# Nanobody substitutions against a stress-response A/B barrel domain-containing protein from Vibrio ishigakensis

Target sequence: MTIQHYVLFKLNDSVPSDEVARGMLPFVAKLSGIPGVLSATFSQNGFQRDGNFDLMLQVSLQDKSALETYIAHPIHKRFSAQIQPFIETKVKFDRVMG

Starting nanobody (VHH) sequence: QVQLVESGGGLVQAGGSLRLSCAASGSISSLDKIGWYRQAPGKQRELVAVITRRGYPGYADSVEGRSTISSDNAKNTVYLQLSSLKPEDTAVYYCNAIKISEENEDDFDDYWGQGTQVTVSS

Structure prediction before any mutation:
């Protein structure tokens, strides 16, 4: 049962989302190297509308065990450290597939 | 190759202030992020503050409201001003810089200073 792991980020008011996203590129690229990660996609929101968050991480994982490995993995921890100082709020959603 | 040298650490009383400096051997305007981590004895290294190439700061929750990171491109130096210091701020503070590869934005260079000790007495 593959897992689609979503994280939506609302950034602090003073930082442009494109500045944060550009600085995250190499850290996102390394997430695919974590065992059990099938894909990782990092996206900026296409529109600024009331209620929209700024950035989204989508990670496809082989199973629940891979999700647990991912969360504890040093590569994921480095990703988190690089974005955390710019985050106002984040929300997560895990979708179980097929 | 970028070399980073920290200074400004020392002993300070609780409630006091301190300014840390990180001098870079090359232009800081070419670095994608530069900032500060700290490591207390027996703890993992944690991010404190970071500034992006275009000058946007970010802060860890533990120092938000009591810290200011800034850059001086002419002096190739980044500063961290800490105020309202607490004993839990005692740590070795490390300067870190990230330079994303111009040839491949999926790669980066990671530079670390030697660290400077900050000790906050109660």
């Amino acid at each position: 049962m593959t897992i689609q792991h979503y994280v939506l980020f609302k950034l602090n008011d003073s930082v442009p989302s494109d500045e944060v996203a550009r600085g995250m590129l190499p850290f996102v690229a390394k997430l695919s190297g974590i065992p059990g990660v099938l894909s990782a996609t990092f996206s900026q929101n296409g529109f600024q509308r009331d209620g929209n968050f700024d950035l989204m991480l989508q990670v496809s994982l082989q199973d629940k065990s891979a999700l647990e490995t991912y969360i504890a993995h040093p590569i994921h921890k480095r990703f988190s450290a690089q974005i955390q100082p710019f985050i106002e709020t984040k929300v997560k959603f895990d979708r179980v597939m097929g | 190759q970028v070399q980073l040298v920290e200074s400004g650490g020392g002993l300070v009383q609780a409630g006091g202030s301190l300014r840390l400096s990180c001098a870079a051997s090359g232009s800081i305007s070419s670095l994608d992020k530069i900032g500060w981590y700290r490591q207390a004895p027996g703890k993992q290294r944690e991010l404190v503050a970071v500034i992006t190439r275009r000058g946007y700061p970010g802060y860890a929750d533990s120092v938000e409201g009591r810290s200011t990171i800034s850059s001086d491109n002419a002096k190739n130096t980044v500063y961290l001003q800490l105020s309202s210091l607490k004993p839990e701020d005692t740590a070795v503070y490390y300067c870190n810089a990230i330079k994303i590869s111009e040839e491949n934005e999926d790669d980066f260079d990671d530079y670390w200073g030697q660290g400077t000790q900050v000790t906050v007495s109660s």

The site on the target comprised a loop (Ser14 to Pro16) and two helical stretches (Asp18 to Lys30 and Lys77 to Phe86), contacted by all three CDRs and part of the framework. Numbering is sequential along each chain and follows no antibody scheme. All structures and effects on binding were computed, and none was tested experimentally. Each candidate added one substitution to the working design, the best so far, and was compared with it.

## CDR3 and CDR2 along the helices

Binder phenylalanine 108, which lay against target Pro26, Phe27 and Lys30, was changed to valine. The candidate underperformed in silico. Val108 kept the first two contacts but lost Lys30, possibly because its short, branched side chain lacked reach.

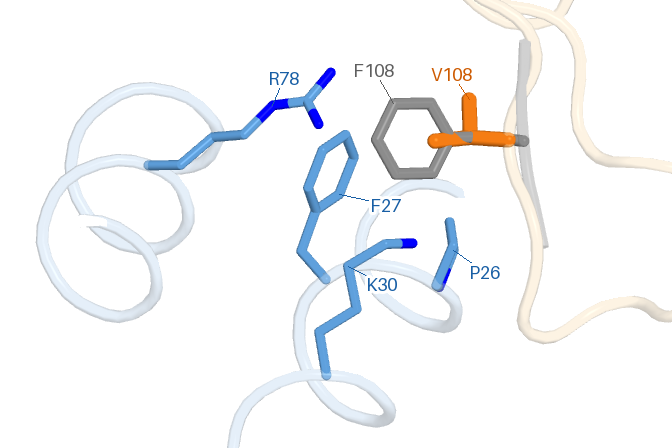
Phenylalanine 108 (gray) to valine (orange), with target Pro26, Phe27, Lys30 and Arg78 (blue). Dashes in these pictures mark polar contacts in a single prediction; the discussion ignores those that don't recur across predictions.

In CDR2, arginine 53 to glutamate altered a residue that only grazed target Glu19. Binding was predicted to be much weaker, and no reliable complex emerged. Repulsion between the new carboxylate and Glu19 was a plausible cause.

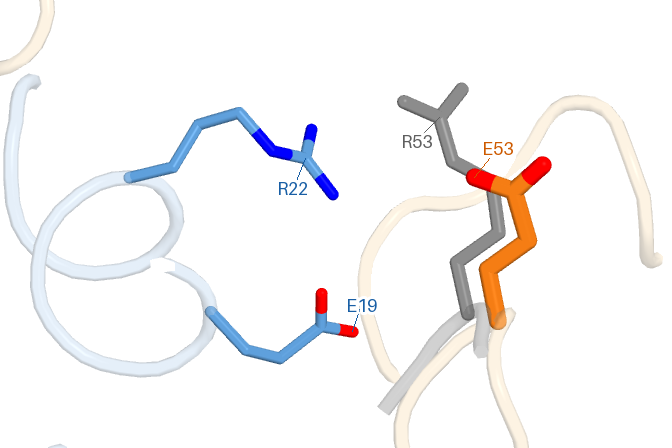
Arginine 53 to glutamate, overlaid on the earlier pose, with target Glu19 and Arg22.

Isoleucine 100 in CDR3, resting on target Gly23 and Pro26, was changed to tyrosine. This scored below the working design. Tyr100 kept both contacts and hydrogen-bonded to the Gly23 backbone. Although hydrogen bonds also appeared elsewhere, binder Lys33 lost its packing on Gly23 and binder Arg54 its backbone bond to target Glu19, suggesting that the ring disturbed the surrounding fit.

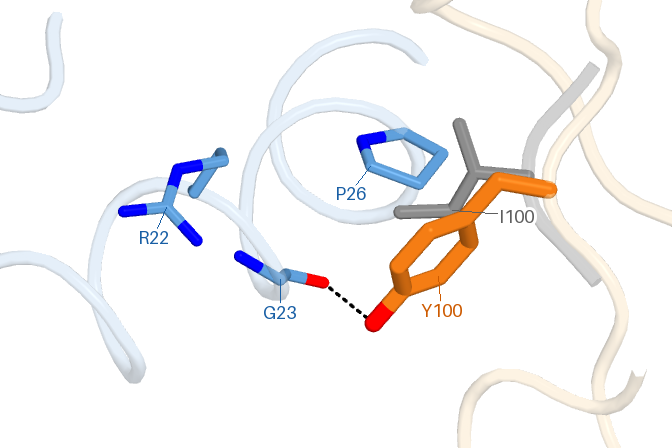
Isoleucine 100 to tyrosine, with target Arg22, Gly23 and Pro26.

Binder aspartate 107, in marginal contact with target Pro26 and Lys30, was changed to isoleucine. Predicted binding was essentially unchanged, and the substitution was not kept. Ile107 merely brushed Pro26, consistent with a peripheral position.

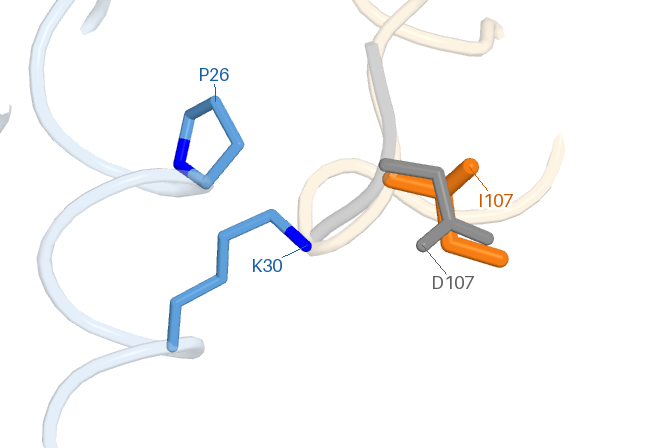
Aspartate 107 to isoleucine, with target Pro26 and Lys30.

Tyrosine 59 to tryptophan enlarged a CDR2 residue whose backbone hydrogen-bonded to that of target Pro85. The candidate scored far below the working design and could not be placed reliably. A main-chain bond alone did not explain this sensitivity to the side chain.

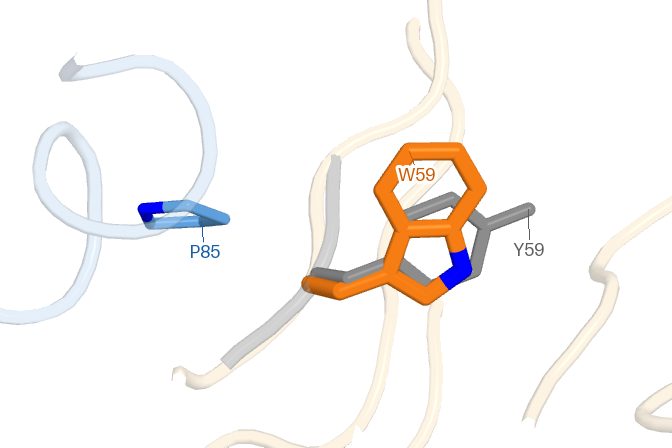
Tyrosine 59 to tryptophan, overlaid on the earlier pose, with target Pro85.

Binder isoleucine 98, which touched target Phe27, was changed to tryptophan. This was predicted to impair binding severely. Trp98 reached target Gly23 and Pro26 as well as Phe27, but binder Lys33 and Ile100 both lost their packing on Gly23. The indole probably crowded out its neighbors.

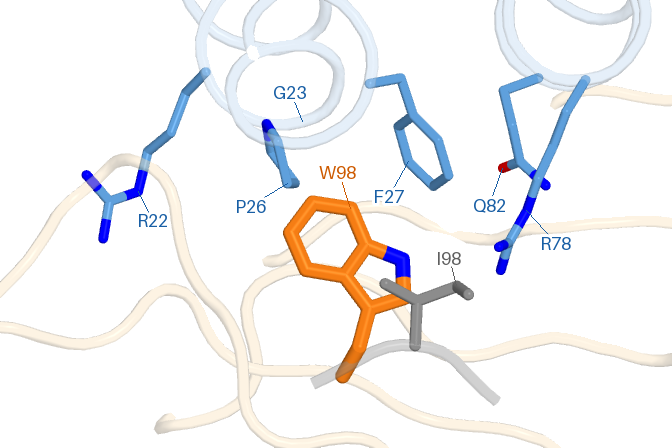
Isoleucine 98 to tryptophan, with target Gly23, Pro26, Phe27 and nearby residues.

Phenylalanine 108 to methionine replaced the binder ring facing target Pro26, Phe27 and Lys30. The candidate outperformed the starting sequence in silico and became the working design. Met108 touched Pro26 and Phe27, while new contacts joined binder Lys33 to the target Gly23 backbone, binder Tyr37 to target Arg78, and binder Leu47 to target Ala81. Methionine gave up Lys30 just as valine had, so that loss could not explain their difference. A long, flexible side chain may have let the interface settle more closely.

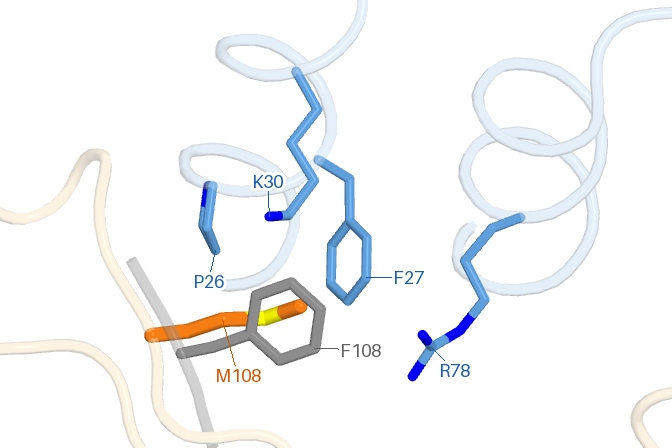
Phenylalanine 108 to methionine, with target Pro26, Phe27, Lys30 and Arg78.

Isoleucine 100 to serine shortened the binder side chain over target Gly23 and Pro26. It was predicted to weaken binding. Ser100 scarcely reached Pro26, and other losses included the contact between binder Glu105 and target Leu25. Together with the tyrosine result, this suggested a preference for a medium-sized nonpolar residue.

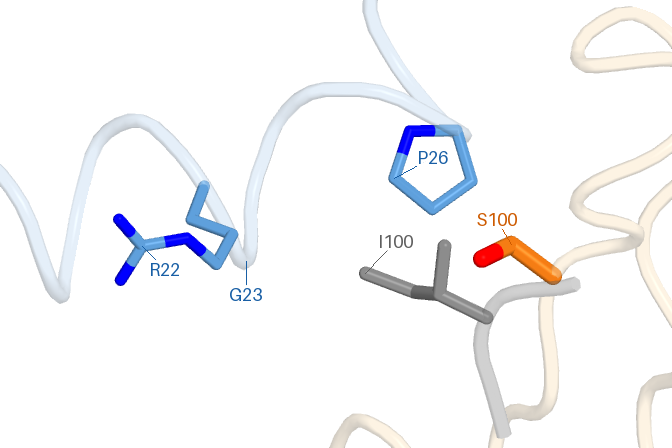
Isoleucine 100 to serine, with target Arg22, Gly23 and Pro26.

## CDR2 around target Glu19

Binder threonine 52, which hydrogen-bonded to target Glu19 and packed against it and Phe86, was changed to valine. The candidate underperformed badly in silico, yielding no dependable binding orientation. Because valine has nearly the same shape, the missing hydroxyl was the likely cause.

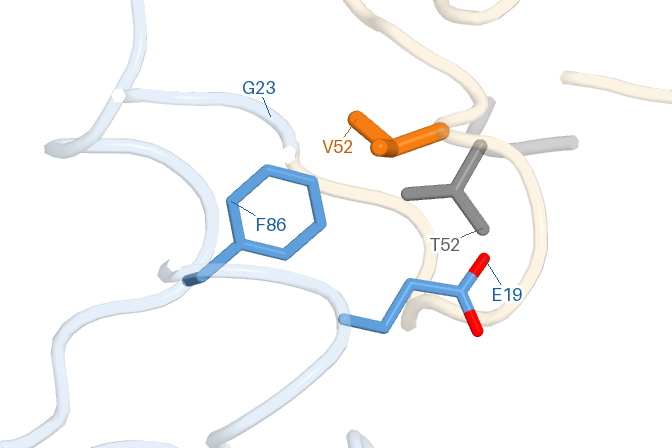
Threonine 52 to valine, overlaid on the earlier pose, with target Glu19, Gly23 and Phe86.

Binder arginine 54 engaged target Glu19 through a salt bridge, a backbone hydrogen bond and packing. Changed to glycine, it gave a candidate predicted to bind far more weakly. Gly54 made no persistent contact, and the nanobody shifted on the target. Loss of the charge pair and a more flexible loop may both have contributed.

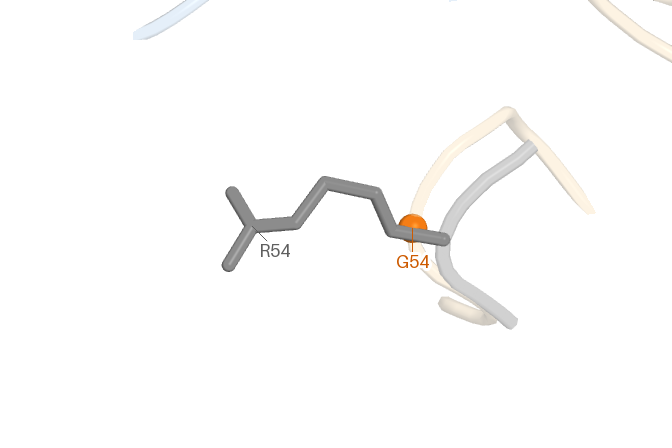
Arginine 54 to glycine, with the previous binder overlaid on the new pose.

Tyrosine 56 to glutamate replaced the binder ring spanning target Ser14, Val15, Pro16 and Glu19. It scored far below the working design. The complex could not be modeled with confidence, probably because a broad packing surface had given way to a negative charge beside Glu19.

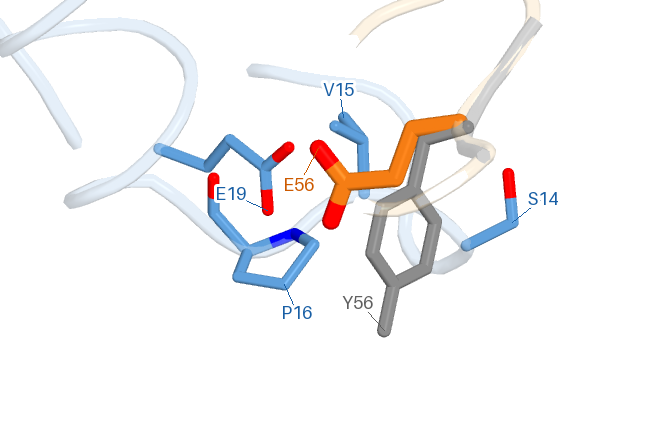
Tyrosine 56 to glutamate, overlaid on the earlier pose, with target Ser14, Val15, Pro16 and Glu19.

## The aspartates of CDR3

Binder aspartate 110, the salt-bridge partner of target Arg78, was changed to tryptophan. The substitution was predicted to weaken binding greatly, and the nanobody's placement became uncertain. Either the lost charge or the added bulk could have been responsible.

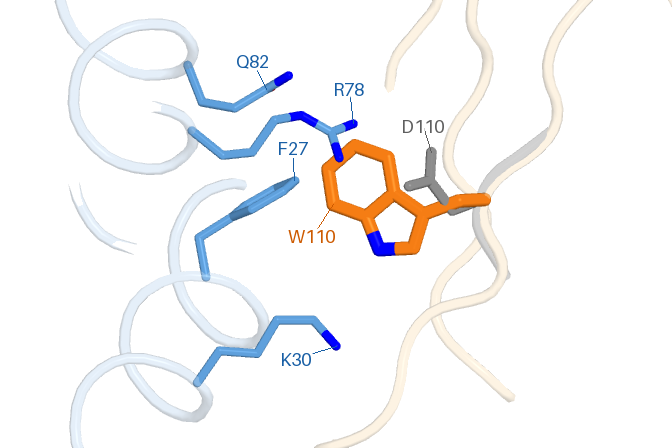
Aspartate 110 to tryptophan, overlaid on the earlier pose, with target Phe27, Lys30, Arg78 and Gln82.

Aspartate 106 to arginine reversed the charge of a binder residue touching target Ala29. The candidate scored about level with the working design and was not carried forward. Arg106 kept the contact, which apparently depended little on charge.

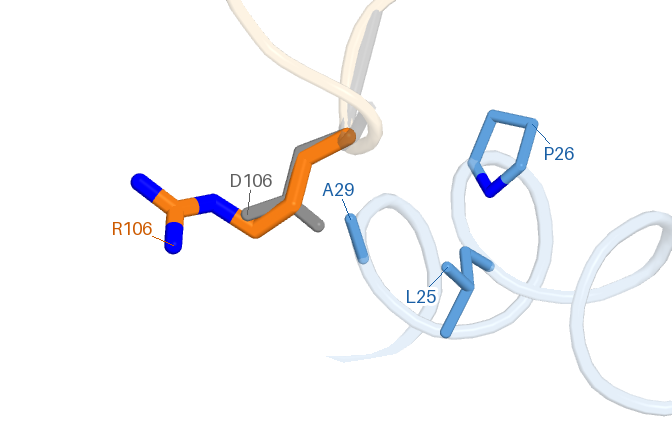
Aspartate 106 to arginine, with target Leu25, Pro26 and Ala29.

## The surface between the helices and its flanks

In CDR1, lysine 33 was changed to phenylalanine. The lysine had rested on target Gly23 and hydrogen-bonded to its backbone and to target Gln82. The candidate was predicted to bind more tightly and became the working design. Phe33 packed against target Gly23, Met24, Phe27, Gln82 and Phe86, bridging both helical stretches. Among other gains, binder Met108 reached target Lys30 and binder Arg53 made a backbone hydrogen bond to target Glu19. Covering this largely nonpolar patch seemingly outweighed the lysine's hydrogen bonds.

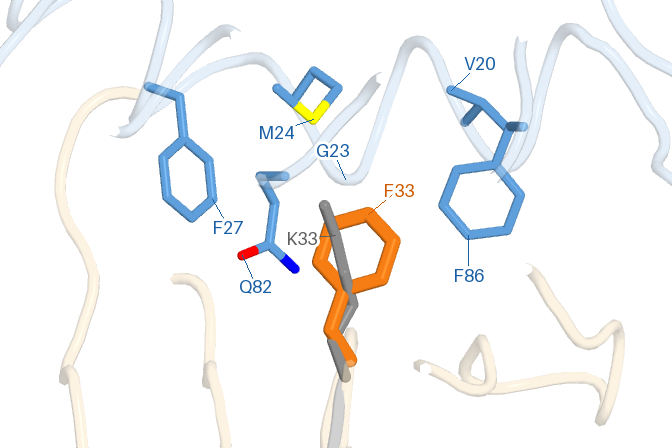
Lysine 33 to phenylalanine, with target Val20, Gly23, Met24, Phe27, Gln82 and Phe86.

Proline 57 to leucine altered a CDR2 residue that lightly touched target Phe86. It scored above the working design and was retained. Leu57 only skimmed target Ser14 and Phe86, while target Ala81 exchanged binder Leu47 for Tyr37 as a partner and some other contacts lapsed. These changes did not explain the gain, although removing proline may have relaxed the backbone.

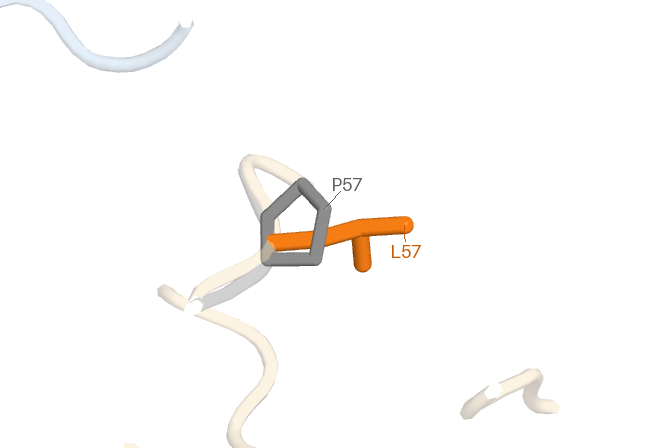
Proline 57 to leucine in close-up.

Aspartate 110 to glutamine neutralized the binder residue paired with target Arg78. This was predicted to impair binding sharply. Gln110 still hydrogen-bonded to Arg78, but binder Phe33 lost target Met24 and binder Tyr37 lost target Ala81. Taken with the tryptophan result, this pointed to a need for the negative charge.

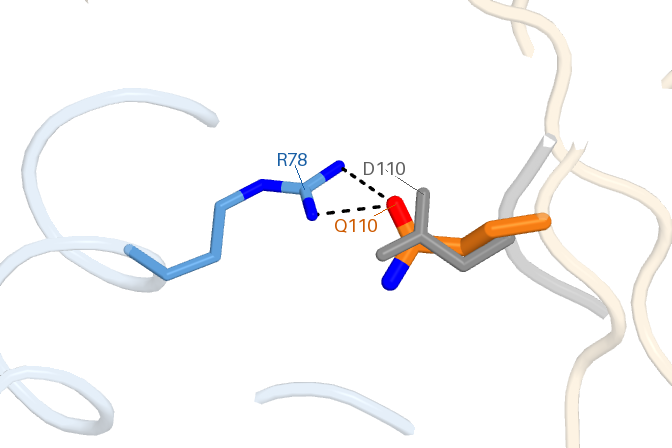
Aspartate 110 to glutamine, with target Arg78.

Binder phenylalanine 33, set against target Gly23, Met24, Phe27, Gln82 and Phe86, was changed to serine. The candidate underperformed by a wide margin in silico, with no well-defined complex. Serine presumably offered neither the nonpolar surface of phenylalanine nor the reach of lysine.

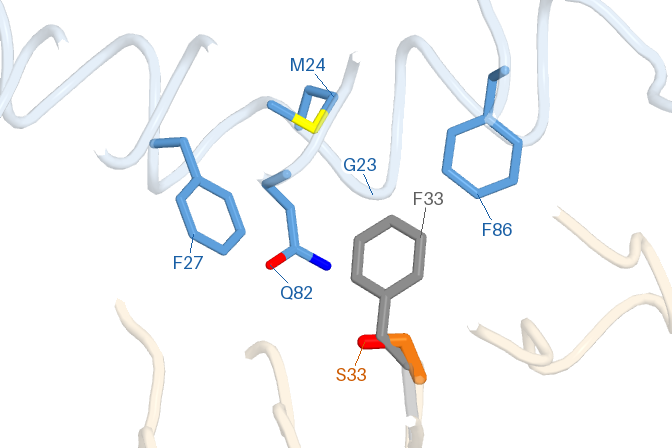
Phenylalanine 33 to serine, overlaid on the earlier pose, with target Gly23, Met24, Phe27, Gln82 and Phe86.

## The interface as a whole

The best design combined phenylalanine 108 to methionine, lysine 33 to phenylalanine and proline 57 to leucine. It scored far above the starting nanobody, and its interface was modeled with confidence.

Final sequence: QVQLVESGGGLVQAGGSLRLSCAASGSISSLDFIGWYRQAPGKQRELVAVITRRGYLGYADSVEGRSTISSDNAKNTVYLQLSSLKPEDTAVYYCNAIKISEENEDDMDDYWGQGTQVTVSS

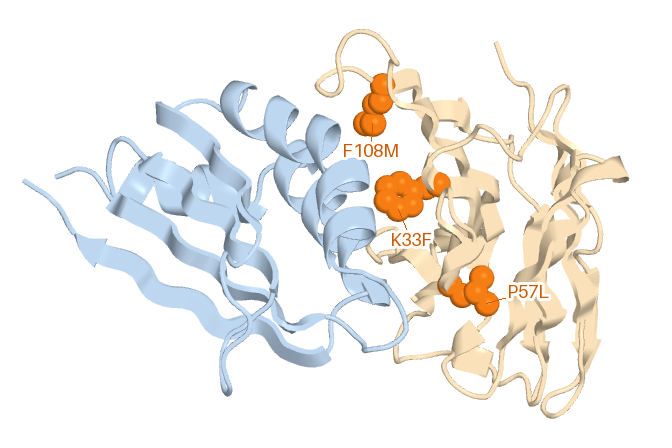
The final complex, with the target in pale blue, the binder in pale orange and the substituted side chains as orange spheres.

The predictions favored a nonpolar center on the binder: an aromatic ring at 33 between the target helices, flexible methionine at 108 over target Pro26 and Phe27, and medium-sized isoleucines at 98 and 100. On one flank, they favored surrounding target Glu19 with a hydroxyl at binder position 52, arginines at 53 and 54, and tyrosine at 56. On the other, they favored a carboxylate at binder position 110 facing target Arg78. Leucine was preferred at 57 for unclear reasons, while 106 and 107 tolerated the substitutions tried.

The models disfavored acidic residues near target Glu19, loss of the charge at binder position 54 or 110, bulkier rings at 59, 98 or 100, and small side chains at 33, 100 or 108.